# Substitution effects at the interface of an 80-residue minibinder and an N-acetyltransferase domain

The target surface posed a mixed chemical problem. Arginines and acidic side chains lay close together, so a charge that suited one neighbour could repel the next. Between them were small apolar patches and several aromatic rings, which offered packing surface but little room for error. A binder had to satisfy both kinds of chemistry at once.

The target was an N-acetyltransferase domain-containing protein from Pseudonocardiaceae, possibly a single domain of it. Enzymes of this family transfer an acetyl group from acetyl-CoA to an amine. All structures and outcomes below were computed by a structural model; they are likely, but none has been verified by measurement.

Target sequence: MKVDLVLVGENDKPVLANLLQLYLHDFAEIRFEALTPHGTYTYNYLDPYFTETATREAYFIMADGELVGFAMARSDVDNDGSWNVAEFFVVRARRRNGIARQAAMSLFARHPGVWTLNYDHVNKPAAVFWRSVAAGLIAEAELPDARTRLRFRAGR

Starting binder sequence: MKKKIKVESIVEAADGKRFTEEIEAEVDPYDREEMDRVINRIVREVVERVKKENGIDDDEELRVPKMKLLGLEGVKLGLR

Computed backbone of the complex, before any changes:
């Protein structure tokens, strides 16, 4: 199986927006979120990925040419040159066969160095997954709302 | 709206010795990107402070295995 990251262009922003809704719905059960009157979950950071492209990157995750998810990353969260996994999603039907791991490794390889990310404690598969890929762990923080932030080296 | 927070950090040197540091900051806890920025900055600051206070070489890689927010329990962070 070949996993590729494909940079999301502005013309494909509506596709990313649709995938974000699937992703946000996965969290609605564990983090109460109200729908807008238009039946959507609010996400405030979509547009910056198409206006601040020097520091924000969105990718479709492709497995053997099939769209299976997305990754959103941003750089320099405090002018330190680090990168942050802002959002990361693989559709439920494709959460086997190492797709997420290959996608994460490919993402880190695009920007070798220090990375950060957060995971929710109640999302146990995500906690296990992120800790397994963050092998060069530098820091770990217990945050309010039962989340953990990891800081690690990646992308060798 | 920004709020004052305290962050308690455990810093670990290469020899396994641990230090406890506490830093205050201001942050809007509902602005997910600002919160990430503040936490990332605090990691850097506590490492630099421990190095300076203990004569540790700038090139030594220190770890921050744990951070804890003090006084903001129940505040929802923008980590989505």
């Amino acid at each position: 199986m070949k996993v590729d990251l494909v940079l999301v262009g502005e013309n494909d922003k509506p596709v990313l927006a649709n995938l974000l809704q699937l992703y946000l719905h996965d969290f609605a059960e564990i983090r109460f979120e109200a729908l807008t009157p238009h039946g959507t979950y609010t996400y405030n950071y979509l547009d910056p990925y198409f206006t601040e492209t020097a520091t924000r990157e969105a990718y479709f995750i492709m497995a053997d040419g099939e769209l299976v998810g997305f990754a959103m990353a941003r750089s320099d969260v405090d002018n330190d040159g680090s990168w942050n996994v802002a959002e990361f999603f693989v559709v439920r039907a494709r959460r086997r066969n190492g797709i997420a791991r290959q996608a994460a490794m490919s993402l880190f390889a695009r920007h070798p160095g220090v990375w950060t990310l957060n995971y929710d404690h109640v999302n146990k598969p995500a906690a296990v997954f992120w800790r397994s890929v963050a092998a060069g762990l530098i820091a770990e923080a217990e945050l309010p709302d039962a989340r953990t932030r990891l800081r690690f080296r990646a992308g060798r | 709206m920004k709020k004052k927070i305290k962050v308690e950090s455990i810093v670990e040197a290469a020899d396994g010795k641990r230090f406890t540091e506490e830093i205050e900051a201001e942050v809007d806890p509902y602005d997910r990107e600002e919160m990430d920025r503040v936490i990332n900055r605090i990691v850097r600051e506590v490492v630099e402070r421990v190095k300076k206070e203990n004569g540790i070489d700038d090139d030594e890689e220190l770890r921050v295995p744990k951070m804890k927010l003090l006084g903001l329990e129940g505040v929802k962070l923008g980590l989505r």

In the starting model, helix 1 of the binder ran along target residues Y45, R74, V77 and R149. A strand and nearby loops covered the target's 138–147 segment, and the C-terminal end lay near L24 and F27. Each mutant was compared with the best design so far, which at first was this starting binder.

## 1. R37F + L79I

Binder R37, in helix 1, sat near target R74, a pairing of like charges. Binder L79, in the C-terminal loop, packed against target R147. For binding to the target, R37F + L79I was predicted to be neutral, and the starting binder was kept. F37 came only marginally near V77 and N79, while I79 held R147 and added D145. Swapping one apolar side chain for another of the same size at position 79 probably changed little.

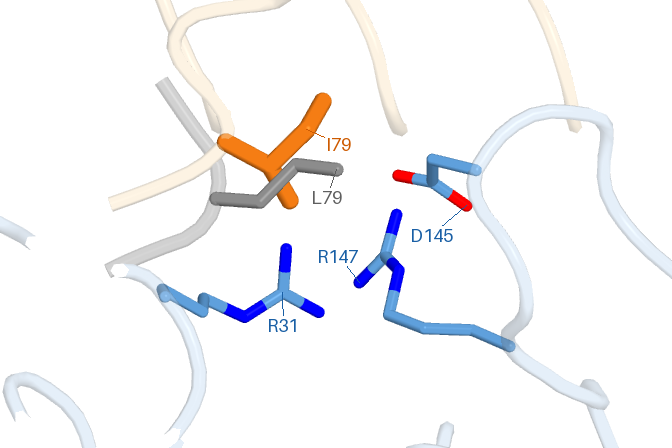
Close-up of L79I near target residues R31, D145 and R147, with the old side chain in gray, the new one in orange and the target's residues in blue. The close-ups each come from a single predicted structure, whose polar contacts are dashed; only those that persist from model to model count as bonds in the text.

## 2. E61D + G78P

Binder E61, in a loop, formed a salt bridge with target R153. G78, in the C-terminal loop, lay at the edge of contact with R147. Binding to the target under E61D + G78P was predicted to be greatly improved, and the mutant became the best design so far. D61 kept the salt bridge, and the backbone of P78 hydrogen-bonded to R147. Elsewhere, L72 now packed on P144, and L79 moved from R147 to F27 and E33. The added apolar packing may have helped, but the two substitutions were not separated.

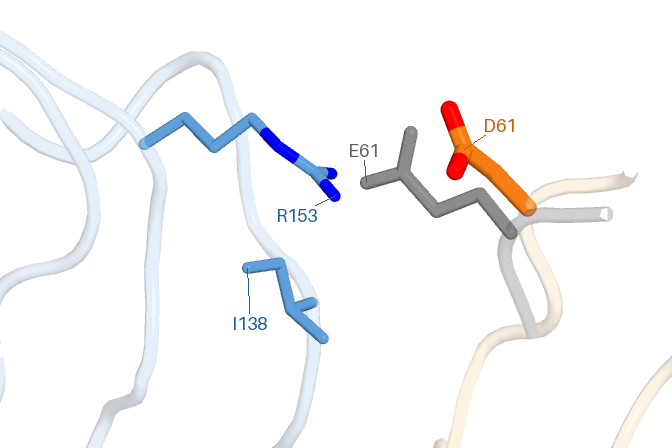
Close-up of E61D with target residues I138 and R153.

## 3. I39Q + N40W + L72I

In the best design so far, binder I39 (helix 1) packed on target R149. Its neighbour N40 hydrogen-bonded to D76, R149 and R151 and packed on V77, while L72, in a loop, packed on P144. Basically, I39Q + N40W + L72I was predicted to push binding sharply downward, and it was not carried forward. The binder shifted on the target. Q39 reached L143, P144 and R147, W40 hydrogen-bonded to D78 and lay against R149 and R151, and I72 lost steady contact. The large tryptophan probably fitted poorly where a small polar side chain had been, though the three effects cannot be divided.

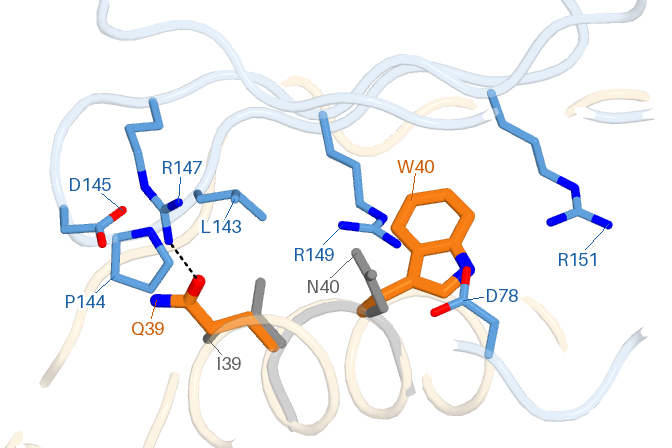
Close-up of I39Q and N40W with target residues D78, L143, P144, D145, R147, R149 and R151.

## 4. N40Q + L69V + L72Y

N40 and L72 had the contacts just described, and binder L69, in strand 3, packed on target L143. Status of N40Q + L69V + L72Y: predicted affinity strongly diminished versus the best design so far, which was retained. Q40 kept a hydrogen bond to R151 and packed on R149, but lost its bond to D76. V69 paired backbone to backbone with E142 and touched P144, and Y72 still packed on P144. The backbone bond from P78 to R147 disappeared. The reduced polar network around position 40 may have contributed, but the combination hides each share.

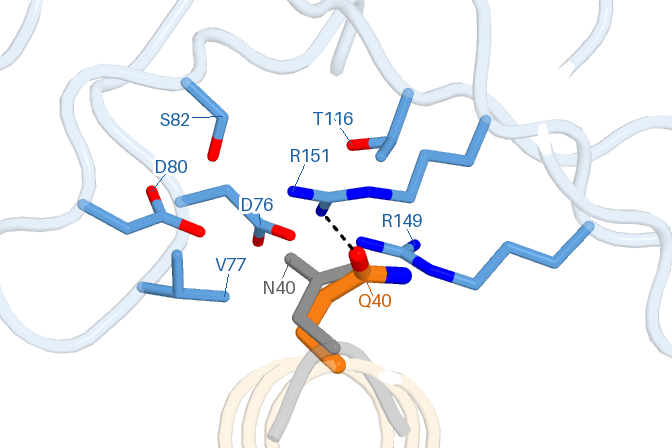
Close-up of N40Q with target residues D76, V77, D80, S82, T116, R149 and R151.

## 5. V64K + L72A

Binder V64, in a loop, made backbone-to-backbone hydrogen bonds with target I138 and E140 and packed on A139. L72 packed on P144. For binding to the target, V64K + L72A was predicted to be highly detrimental, and the best design so far stood. K64 gained a salt bridge with E140 but approached the like-charged R131, and A72 no longer made steady contact. The binder also shifted, costing D36 its salt bridge with R149. Lost apolar packing at both positions is a plausible cause.

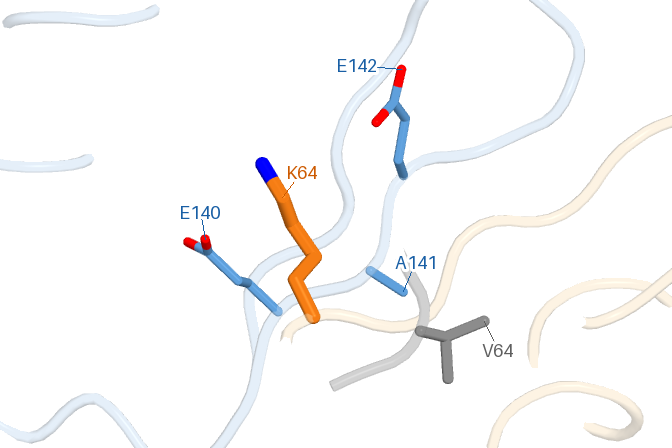
Close-up of V64K with target residues E140, A141 and E142.

## 6. D61W

Binder D61 held the salt bridge with target R153. Binding to the target under D61W was predicted to be impaired, and the substitution was dropped. W61 packed on L137 and I138 instead, and the binder shifted so that D36 paired with R147 rather than R149. The new aromatic packing probably did not make up for the lost acid opposite an arginine.

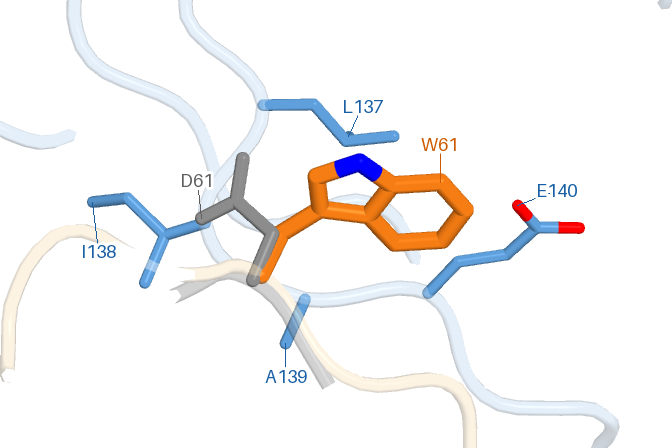
Close-up of D61W with target residues L137, I138, A139 and E140.

## 7. L72A

This mutant tested alone a substitution seen earlier in combination; binder L72 packed on target P144. Basically, L72A was predicted to push binding downward, and L72 was kept. A72 had no steady contact with the target, and V43 and R80 lost their packing on R151 and Y43. Because nothing else was changed, the result can be assigned to this position: alanine was probably too short to cover the proline.

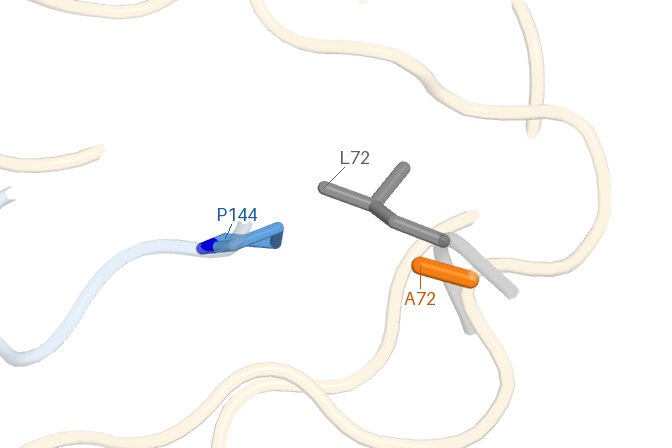
Close-up of L72A with target residue P144.

## 8. K66N + L79Y

Binder K66, in strand 3, lay at the margin of target E140 and E142. L79 packed on F27, R31 and E33. Status of K66N + L79Y: predicted affinity diminished versus the best design so far, which did not change. N66 stayed marginally near E142, and Y79 touched the same three residues as the leucine had. The binder shifted, however, and D36 exchanged its salt bridges with R74 and R149 for one with R147. That loss of charge pairing, rather than the contacts at position 79, may account for the result.

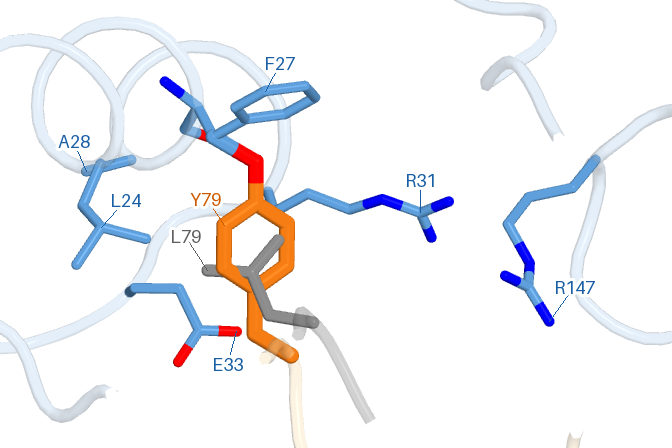
Close-up of L79Y with target residues L24, F27, A28, R31, E33 and R147.

## 9. I39E + V64Y

Binder I39 packed on target R149, and V64 had its backbone pairing with I138 and E140 and its packing on A139. For binding to the target, I39E + V64Y was predicted to be highly detrimental, and neither substitution was kept. E39 formed a salt bridge with R149 and packed on L143, yet Y64 was left with only a slight approach to E140. The lost packing on A139 may have outweighed the new charge pair, although the two effects were not isolated.

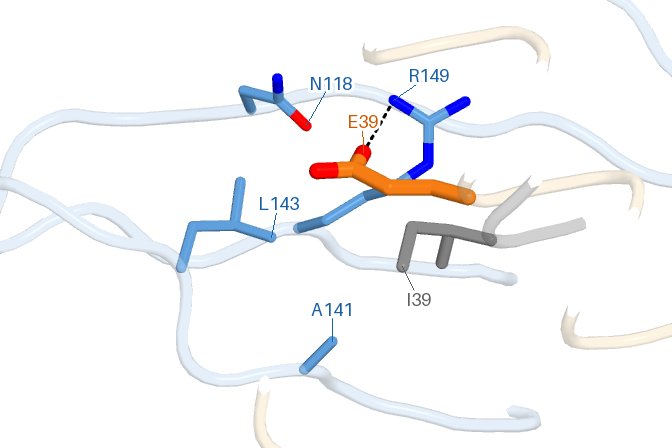
Close-up of I39E with target residues N118, A141, L143 and R149.

## 10. D61R + L72A

D61 formed the salt bridge with target R153, and L72 packed on P144. Binding to the target under D61R + L72A was predicted to be severely impaired, so the best design so far remained. The R61 side chain hydrogen-bonded to the backbone of L137 and packed on L137 and I138, while A72 again lacked steady contact. The binder shifted, and D36 lost R149. The drop was larger than for L72A alone, which suggests that replacing the acid with a positive charge added to the harm.

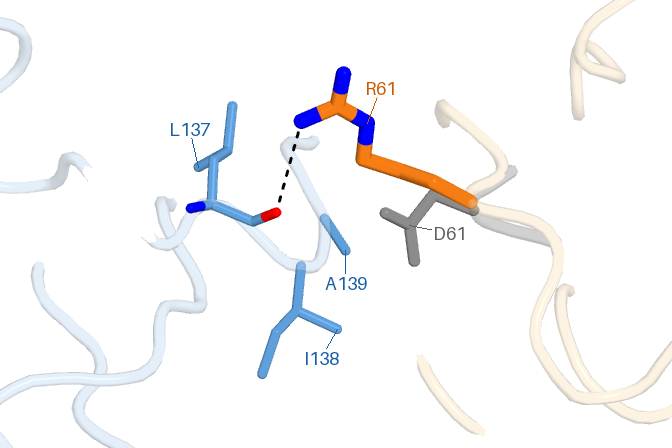
Close-up of D61R with target residues L137, I138 and A139.

## 11. E33M + N40I + K76M

Binder E33, in helix 1, formed salt bridges with target R56 and R74 and packed on Y45. N40 hydrogen-bonded to D76, R149 and R151, and K76, in a loop, lay at the fringe of D145. Basically, E33M + N40I + K76M was predicted to push binding sharply downward, and it was rejected. The model gave no trustworthy placement for this mutant, so new contacts cannot be described. Removing polar side chains from a charged surface is a likely cause, with the individual shares unknown.

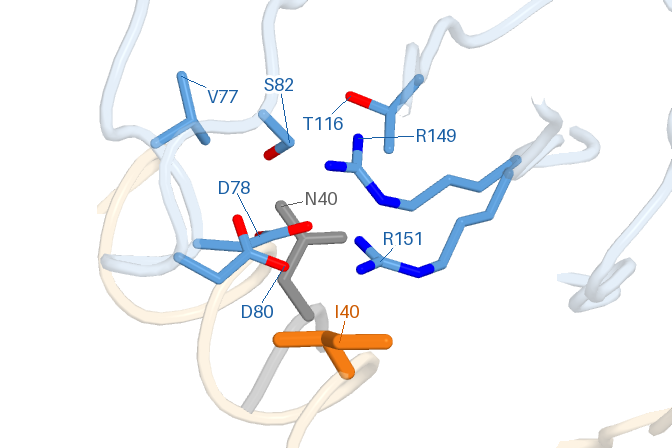
Close-up of N40I with target residues V77, D78, D80, S82, T116, R149 and R151.

## 12. N40H

Here binder N40, with its hydrogen bonds to target D76, R149 and R151, was changed alone. Status of N40H: predicted affinity diminished versus the best design so far, and asparagine stayed. H40 kept hydrogen bonds to D76 and R149 but not to R151. V43 also lost its packing on R151, and R44 its packing on D80. The missing bond to R151, with no new salt bridge to offset it, may explain the decline.

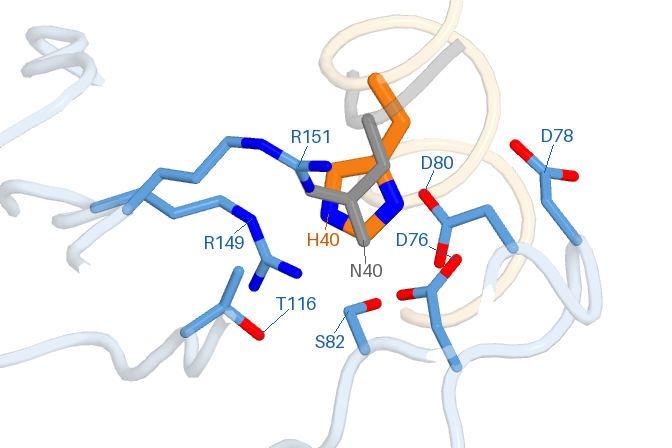
Close-up of N40H with target residues D76, D78, D80, S82, T116, R149 and R151.

## 13. N40D + R63K + L70K

N40 had the same polar contacts as before. Binder R63, in a loop, was only marginally near target L137 and I138, and L70, in strand 3, had no steady contact. For binding to the target, N40D + R63K + L70K was predicted to be beneficial, and the mutant became the best design so far. D40 formed a salt bridge with R149, while K63 and K70 made no steady contact. I39 gained packing on L143, although the backbone bonds of V64 were lost. A negative charge facing arginines probably helped, but the two lysines may also have contributed.

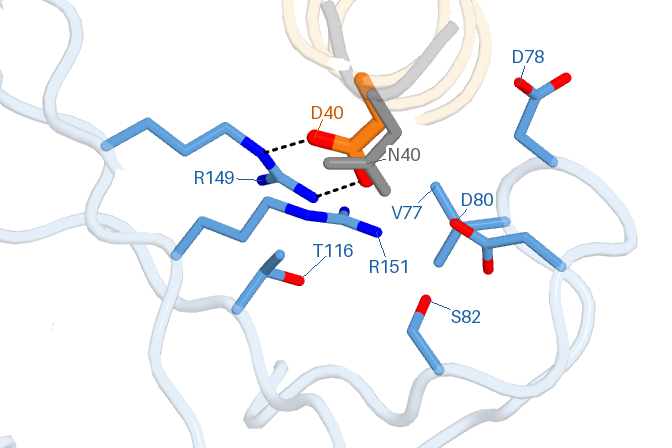
Close-up of N40D with target residues V77, D78, D80, S82, T116, R149 and R151.

## 14. R44A

Binder R44, in helix 1, formed salt bridges with target D78 and D80 but also sat close to the like-charged R151. Binding to the target under R44A was predicted to be preserved, and with no gain the arginine was kept. A44 made no steady contact. Losing both the attraction to the acids and the repulsion from R151 may have roughly balanced out.

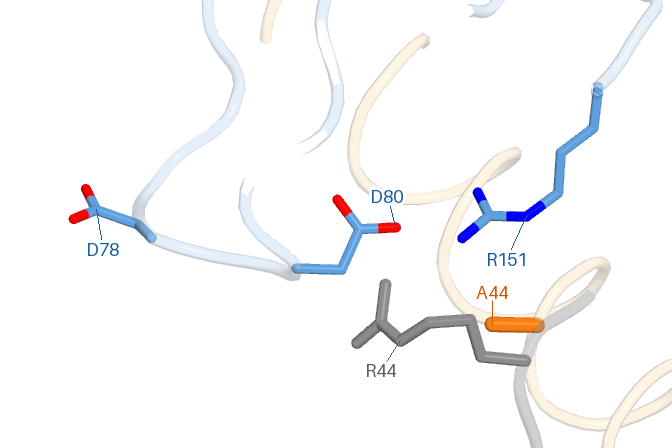
Close-up of R44A with target residues D78, D80 and R151.

## 15. R41S

Binder R41, in helix 1, was only marginally near target D78. Basically, R41S was predicted to push binding nowhere, and the best design so far was unchanged. S41 kept the same slight proximity to D78. The arginine had probably contributed little there despite its charge.

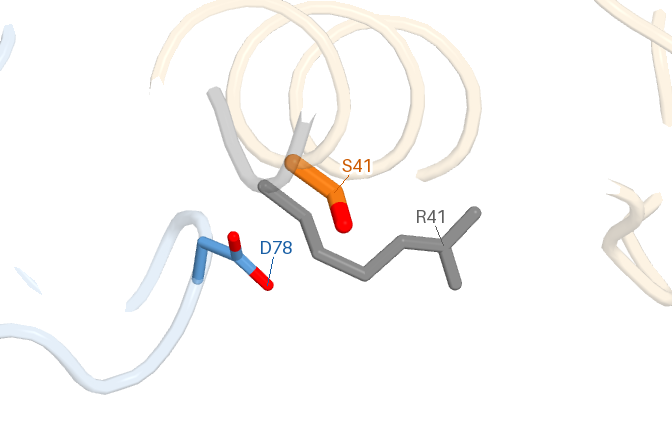
Close-up of R41S with target residue D78.

## 16. R80K

Binder R80, in the C-terminal loop, packed on target F27 and Y43 and formed a salt bridge with E87. Status of R80K: predicted affinity retained from the best design so far, which was not replaced. K80 preserved the salt bridge and the packing, and added a hydrogen bond to Y23. Keeping the positive charge beside E87 probably explains the small effect.

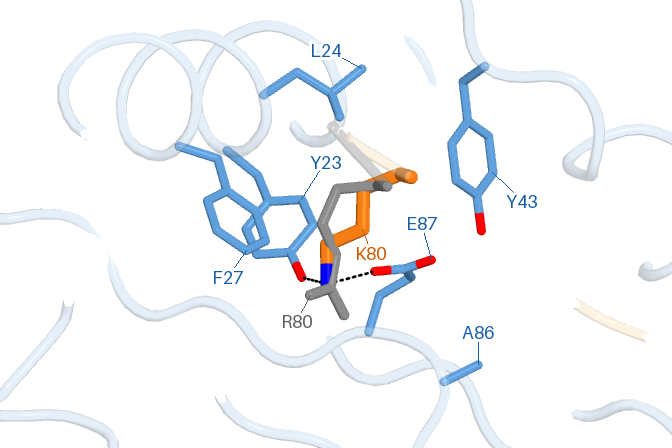
Close-up of R80K with target residues Y23, L24, F27, Y43, A86 and E87.

## 17. K4H

Binder K4, in strand 1, had no steady contact with the target. For binding to the target, K4H was predicted to be highly beneficial, and the mutant became the best design so far. H4 did not touch the target either. Elsewhere, M35 packed on P144, D36 hydrogen-bonded to N118, and D40 added a salt bridge with R151. How a distant substitution might produce these changes is not explained by the contacts.

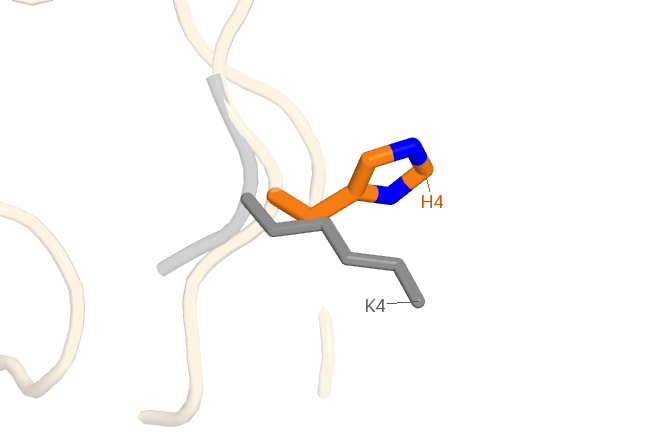
Close-up of K4H, with no target residue close enough to be drawn.

## 18. P65I

Binder P65, in a loop, was marginally near target I138 and E140. Binding to the target under P65I was predicted to be preserved, and the proline was kept. I65 remained only slightly near E140, while L79 gained packing on L24. The position probably lay too far out for the change of apolar side chain to matter.

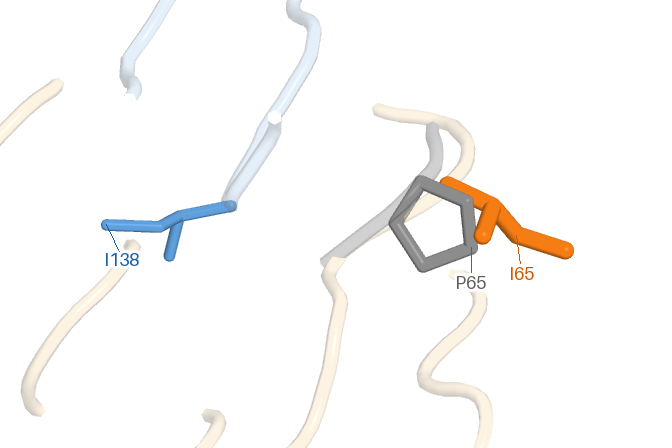
Close-up of P65I with target residue I138.

## The final design and what this target favoured

The overall best was the K4H mutant, which also carried E61D, G78P, N40D, R63K and L70K. Its predicted affinity was far above that of the starting binder.

Final binder sequence: MKKHIKVESIVEAADGKRFTEEIEAEVDPYDREEMDRVIDRIVREVVERVKKENGIDDDEDLKVPKMKLKGLEGVKLPLR

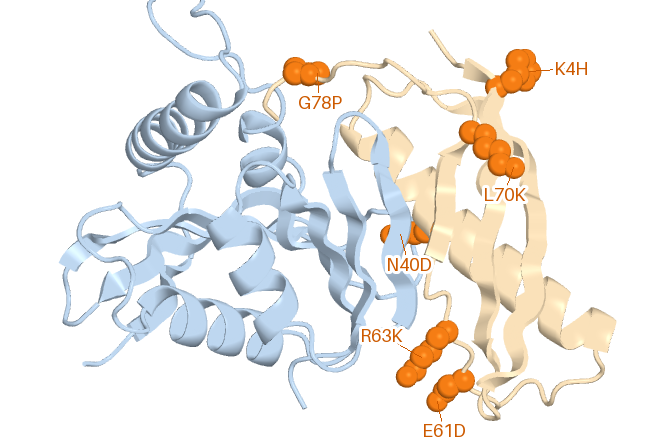
The whole final complex, with the target in pale blue, the binder in pale orange and the side chains that differ from the start shown as orange spheres.

The predictions favoured acidic side chains on the binder wherever the target presented arginines. In the final model, E33 paired with R56 and R74, D36 with R74 and R149, and D40 with R149 and R151. At position 40, histidine alone was unfavourable, and tryptophan, glutamine and isoleucine each appeared in poor combinations; aspartate appeared in a favourable one. At position 61, an acid was preferred to tryptophan, and arginine also fared badly, though alongside L72A.

Apolar side chains were favoured against the target's 139–144 segment. L72 should stay large enough to cover P144, since alanine alone weakened predicted binding; isoleucine and tyrosine were tried only in poor combinations. V64 and I39 are best left apolar, with the caution that their polar replacements were never tested alone. At the C-terminal end, a positive charge at position 80 suited E87, whether arginine or lysine.

Positions 41, 44 and 65 tolerated the single changes tried. The predictions advise against giving up an acid that faces an arginine, or trimming the packing on P144, for the sake of new contacts nearby. The large effect of K4H is a reminder that contacts alone did not account for every result.